# Replacing side chains on a minibinder for acyl carrier protein

The binder covers a mostly helical surface of the acyl carrier protein from Hanseniaspora. There, a small hydrophobic patch of leucine and valine side chains lies among aspartates and glutamates, with a lysine at one edge.

Target sequence: MFRQIARLSTQQFRQPLTRLAYTPARFYATKQELVSDKLNDIVKTFVEEKGIKLPTALNDNMKLNEDLKLDSLDKVELIVAIEEEFELEINDEASDSFENLSQIKTFLNEKS

Starting minibinder, 67 residues: SLLEEELRPIKRSLWLSMIGARRNTERYQREGDYEMARFYQDILDSLQRQLNEVVAMIAAEKAAANQ

The binder meets this surface with its first helix, which holds every binder position discussed unless stated otherwise. Each mutant is made from the running best, the top design so far, and compared with it. All structures and binding outcomes here are computed estimates, and none has been measured.

1. The first mutant is I19K+R22Q. Binder Ile19 rests on target Leu73, Val76 and Glu77, while Arg22 touches target Leu73 and forms salt bridges with Asp71 and Asp74, close to Lys50. Built from the starting design, this is predicted to be much the weaker binder. No reliable bound arrangement emerges, perhaps because a charge lands on the hydrophobic patch just as salt bridges are removed.

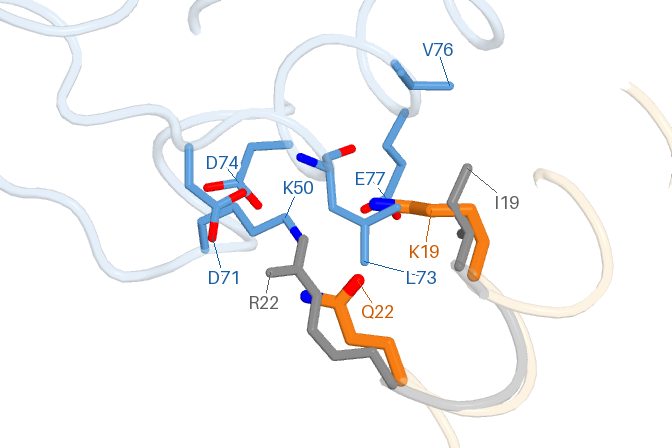
I19K+R22Q laid onto the earlier pose, with old side chains gray, new ones orange and target residues, including Asp71, Leu73 and Val76, blue. Each close-up shows one of several predicted models, with close polar atoms joined by dashes; the text goes by what most predictions agree on, which may be fewer bonds.

2. I19V+R22Y changes the same binder residues, which share target Leu73 as a partner. Interaction with the target is expected to be strongly disfavoured. The mutant cannot be placed with confidence, so its contacts are unknown. A bulky tyrosine may suit the acidic surroundings poorly.

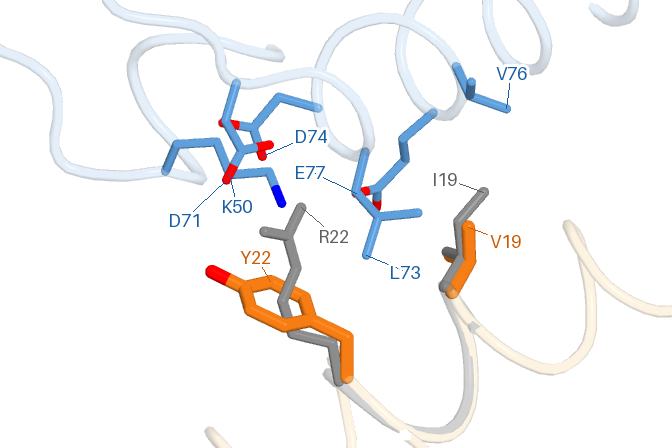
I19V+R22Y overlaid on the earlier pose, near target Asp71, Leu73, Asp74 and Val76.

3. R8H+I19N replaces binder Arg8, which only grazes target Asp92, and Ile19 on the hydrophobic patch. The predicted affinity trails far behind that of the running best. There is no dependable model of the complex, but polar asparagine is plausibly a poor cover for target Leu73 and Val76.

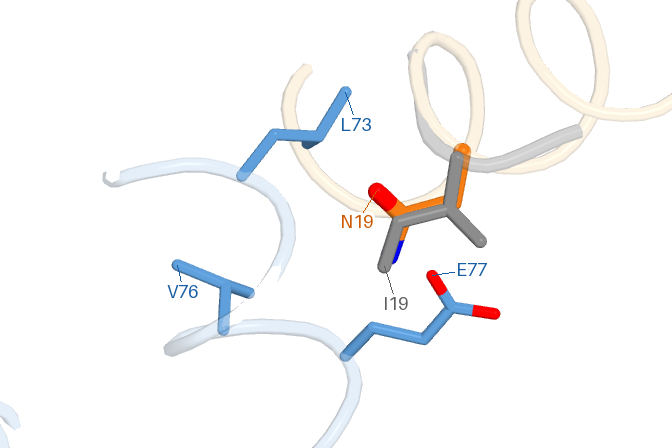
I19N overlaid on the earlier pose, near target Leu73, Val76 and Glu77.

4. R8E+R23E reverses the charges of binder Arg8, near target Asp92, and Arg23, which pairs with target Glu77. With these in place, the modelled binder appears to underperform the running best badly. Its position is uncertain, and repulsion between the new glutamates and the acidic surface is a likely cause.

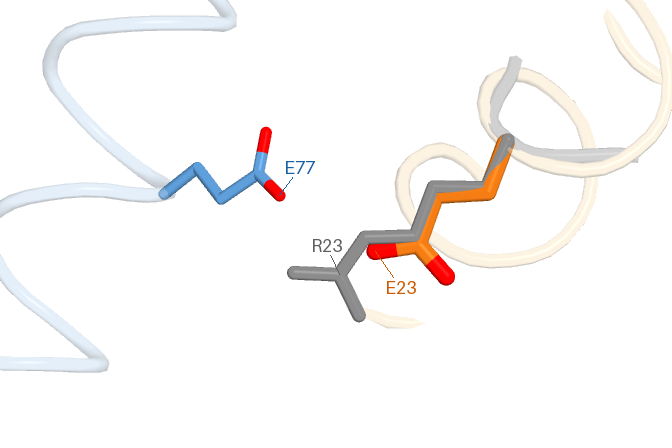
R23E overlaid on the earlier pose, beside target Glu77.

5. K11R+R12M alters binder Lys11 and Arg12, which form salt bridges with target Asp92 and Glu83, respectively. Computationally, this mutant binds very unfavourably compared with the running best and finds no convincing fit. Since position 11 stays positive, the loss of Arg12 is the more obvious suspect, though the two effects cannot be separated.

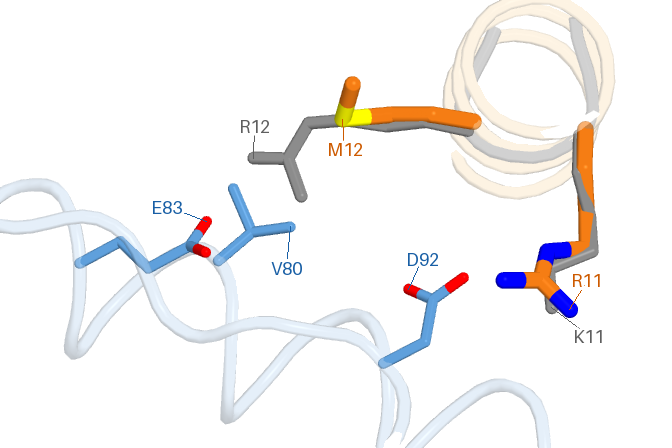
K11R+R12M overlaid on the earlier pose, near target Val80, Glu83 and Asp92.

6. R22E+R23A removes the binder arginines that pair with target Asp71, Asp74 and Glu77. The result is predicted to be a far weaker binder, with no trustworthy placement. Turning this part of the helix from positive to negative probably sets it against the target's carboxylates.

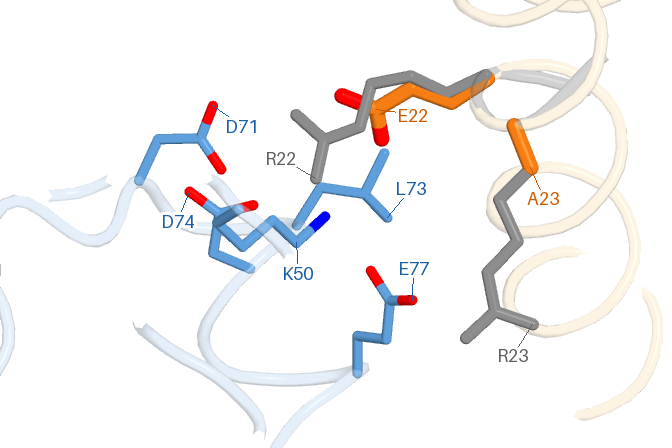
R22E+R23A overlaid on the earlier pose, near target Asp71, Asp74 and Glu77.

7. R12E+R23H changes the binder's partners for target Glu83 and Glu77. Binding is expected to be heavily disfavoured, and the model settles on no clear complex. Glutamate would likely repel target Glu83, while the shorter, mostly neutral histidine is a doubtful substitute for arginine.

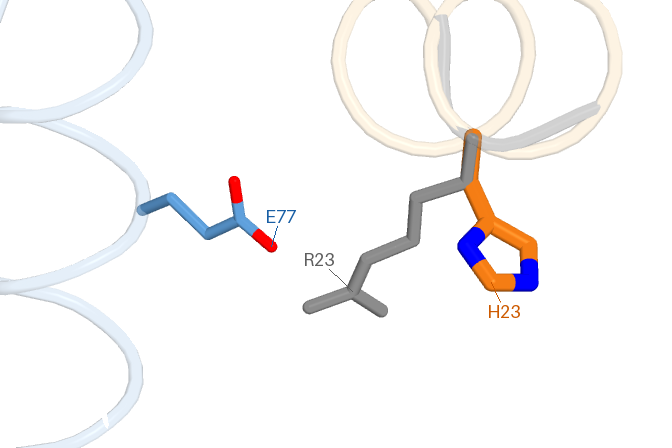
R23H overlaid on the earlier pose, beside target Glu77.

8. R12I+M18F replaces binder Arg12, paired with target Glu83, and Met18, which lies against target Leu73. The computed affinity falls far short of the running best's. No reliable contacts can be read. Isoleucine cannot form a salt bridge, and rigid phenylalanine may fit less easily than methionine.

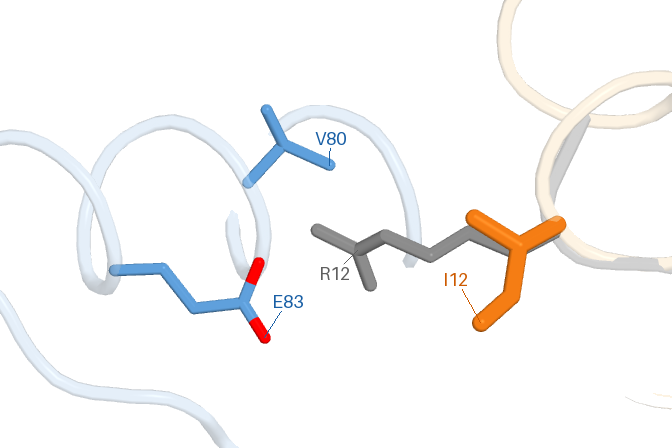
R12I overlaid on the earlier pose, near target Val80 and Glu83.

9. W15Q+L16H puts polar residues in place of binder Trp15, which covers target Leu73 and Val76, and Leu16, which touches target Val80. In the model, this mutant appears to outbind the running best, and both replacements are carried forward. Gln15 still touches target Val76 and His16 still touches target Val80, so the contacts do not explain the gain. Polar side chains may be easier to accommodate on a patch so closely bordered by charges.

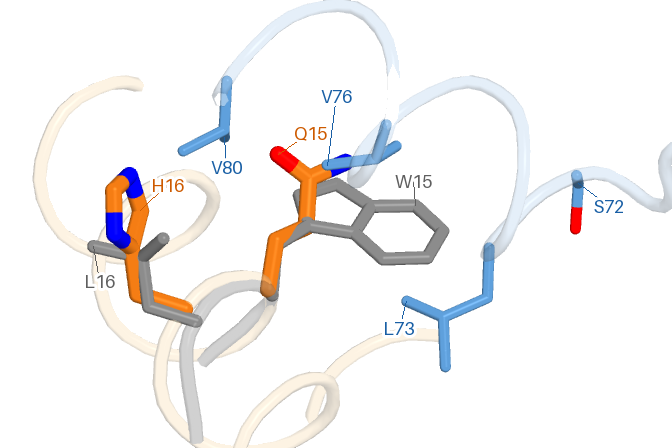
W15Q+L16H with target Ser72, Leu73, Val76 and Val80.

10. Q15K+H16I revisits those binder positions, now lying against target Val76 and Val80. Computationally, it binds unfavourably compared with the running best, mutant 9. Lys15 keeps the contact with target Val76 and adds a salt bridge to Asp92, but Ile16 has no lasting contact. The new bridge may not make up for the packing lost at target Val80.

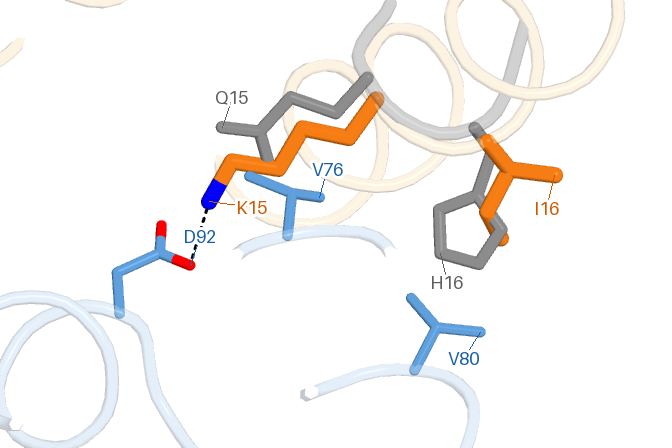
Q15K+H16I with target Val76, Val80 and Asp92.

11. R12W+K62R replaces binder Arg12, which now pairs with target Glu83 and Asp92 and hydrogen-bonds to the backbone of Ile90, and Lys62, which brushes target Glu93 from the second helix. This is predicted to be a much weaker binder. The binder shifts, Trp12 only skims target Asp92, and Arg62 has no stable partner. Tryptophan probably cannot stand in for arginine's polar network.

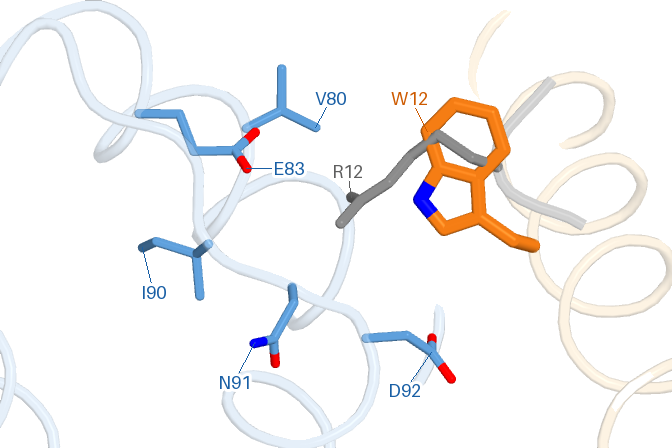
R12W with target Glu83, Ile90 and Asp92.

12. E6L+P9I changes binder Glu6 and Pro9, neither of which touches the target consistently. Interaction is predicted to be favoured, and this mutant becomes the running best. The new residues make no lasting target contact either, so the benefit is presumably indirect. Proline disrupts helical hydrogen bonding, and removing it may steady the binding helix, although Leu6 could also contribute.

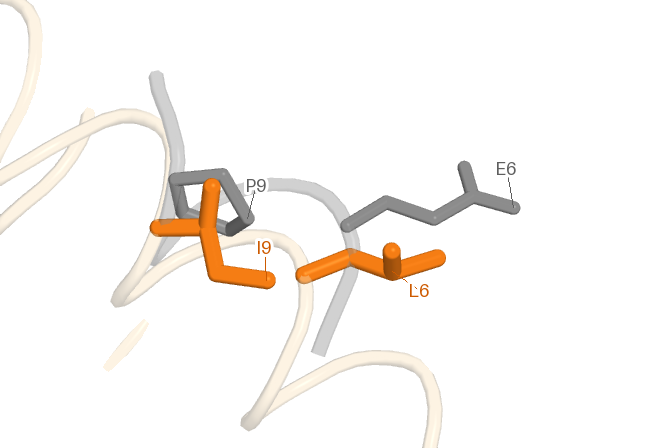
E6L+P9I, with no target residue near enough to draw.

13. R12M+R22G replaces binder Arg12, linked to target Glu83 and Ile90, and Arg22, now paired with target Asp71, Asp74 and Glu77. The predicted affinity lies far below that of the running best, and no credible complex forms. Salt bridges are removed at both ends of the patch, and flexible glycine may also loosen the helix.

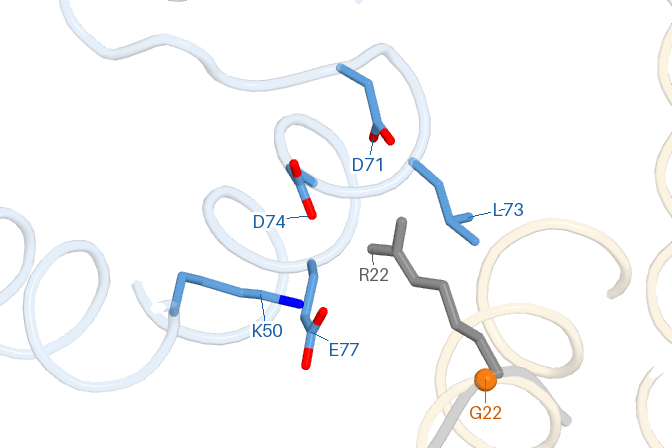
R22G overlaid on the earlier pose, near target Asp71, Asp74 and Glu77.

14. R8Q+R12N neutralizes binder Arg8, now paired with target Asp92 and lying against Glu93, along with Arg12, the partner of target Glu83. Binding is expected to be strongly disfavoured. Both new residues merely graze target Asp92, and binder Lys11 loses its hold on that aspartate too. These neighbouring basic residues may help to position one another.

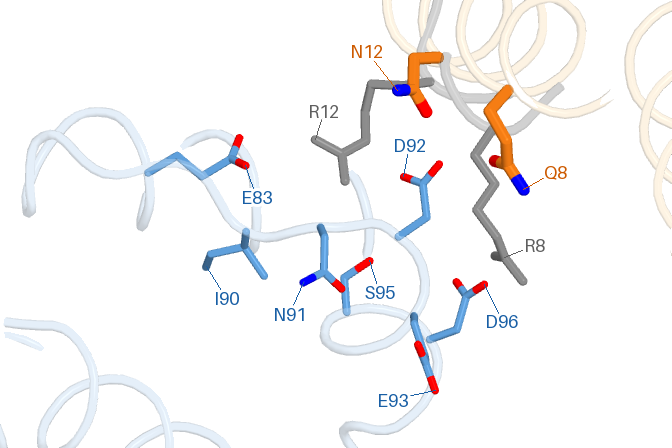
R8Q+R12N with target Glu83, Ile90, Asp92 and Glu93.

15. R12N+K62Q replaces binder Arg12, which holds target Glu83 and Ile90, and Lys62, now in a salt bridge with target Glu93. The modelled binder appears to underperform the running best by a wide margin. Neither amide keeps a steady contact, probably because each lacks the charge and reach of the residue it replaces.

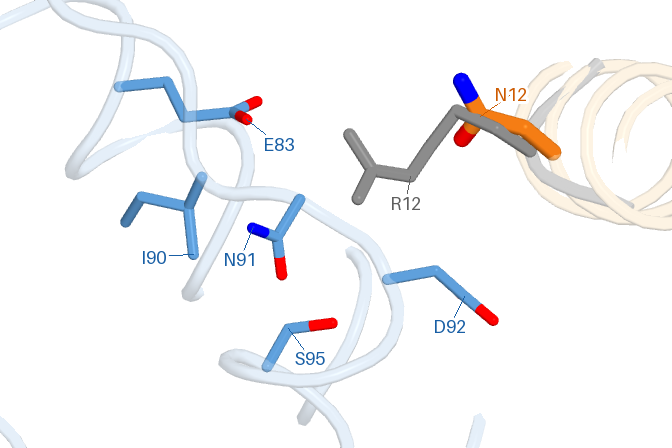
R12N with target Glu83, Ile90 and Asp92.

16. K11E+Q15E introduces acids at binder Lys11, which pairs with target Asp92 and Asp96, and Gln15, which touches target Val76. Computationally, binding is far poorer than for the running best, with no well-defined placement. Glu11 would likely repel the aspartates, and Glu15 would bring a charge against a hydrophobic side chain.

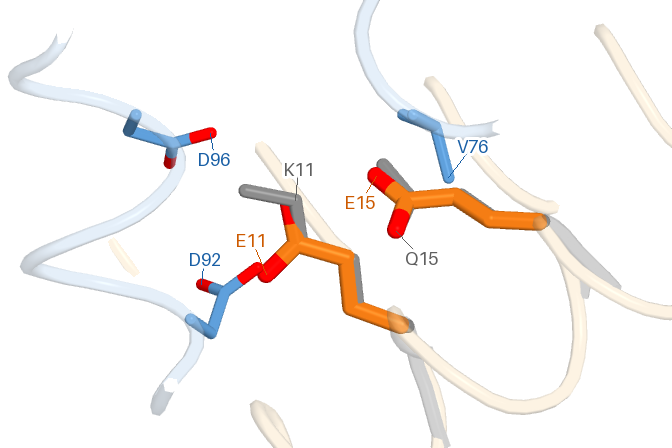
K11E+Q15E overlaid on the earlier pose, near target Val76, Asp92 and Asp96.

17. R22Q+K62R changes binder Arg22, which touches target Leu73 and pairs with the acids around it, and Lys62, the partner of target Glu93. This mutant is predicted to be much the weaker binder. Arg62 preserves its salt bridge, but Gln22 keeps only the Leu73 contact, and binder His16 comes away from target Val80. Giving up salt bridges with no polar contact in return may account for the drop.

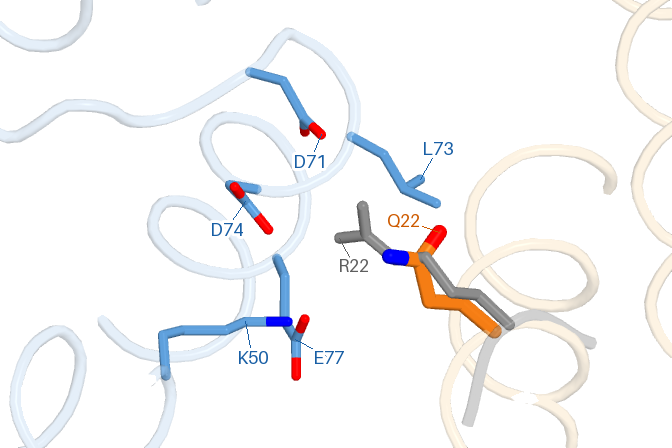
R22Q with target Asp71, Leu73, Asp74 and Glu77.

18. M18G+R23Q replaces binder Met18, on target Leu73, and Arg23, paired with target Glu77. Interaction is expected to be sharply disfavoured. Both new residues scarcely reach those partners, and binder His16 leaves target Val80. Binder Arg8 gains a salt bridge to target Asp96, apparently too little to offset the losses.

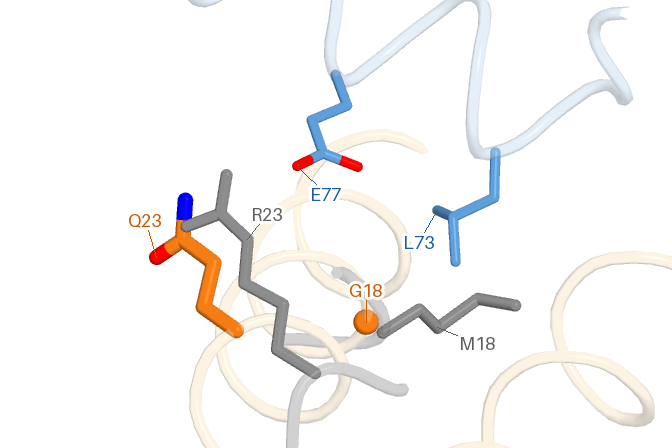
M18G+R23Q with target Leu73 and Glu77.

19. I19V+R22N shortens binder Ile19, on target Leu73, Val76 and Glu77, and Arg22, which pairs with target Asp71, Asp74 and Glu77 near the like charge of Lys50. The predicted affinity exceeds that of the running best, and both replacements are kept. Val19 lies against target Val76, Glu77 and Val80, while Asn22 touches target Leu73 and hydrogen-bonds to Glu77. Binder Arg12 gains packing against target Asn91 and Asp92, and binder His16 gains a hydrogen bond to target Glu83. Together, the smaller side chains may let the helix seat more closely, repaying the lost salt bridges.

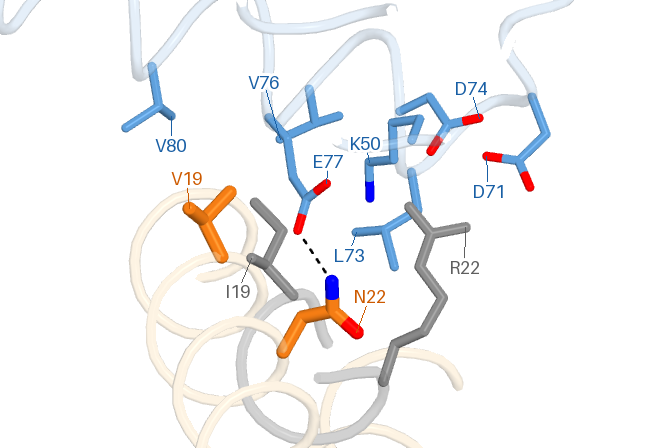
I19V+R22N with target Lys50, Leu73, Val76, Glu77 and Val80.

The best design overall is mutant 19, which carries E6L+P9I+W15Q+L16H+I19V+R22N. It is predicted to bind far better than the starting design, and its interface is modelled with confidence.

Final sequence: SLLEELLRIIKRSLQHSMVGANRNTERYQREGDYEMARFYQDILDSLQRQLNEVVAMIAAEKAAANQ

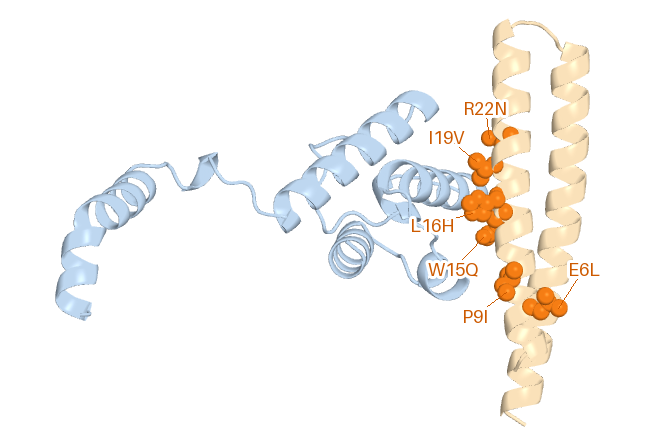
The whole final complex, with the target pale blue, the binder pale orange and side chains that differ from the start shown as orange spheres.

Against this target, the predictions favour a helix that offers positive charges to the acids around the hydrophobic patch. Binder Arg12 holds target Glu83 and the Ile90 backbone, Arg8 and Lys11 between them engage target Asp92, Glu93 and Asp96, and Arg23 ends up paired with target Glu84. Every mutant that changes one of these four binder residues fares far worse, although replacements always come in pairs, so individual contributions remain inferred.

Over target Leu73, Val76 and Val80, the predictions favour moderately sized side chains that pack, some of them polar: binder Gln15, His16, Met18 and Val19. Binder position 22 does best with a polar link to the nearby acids, through arginine or, alongside Val19, asparagine. Context matters, since Val19 fares badly with Tyr22 in the starting design. Away from the interface, the favoured pair is Leu6 with Ile9, in place of glutamate and proline.

The predictions argue against new acids on the binding face, lysine or asparagine at binder position 19, glycine at contact positions, and any loss of salt bridges that brings no better fit in return.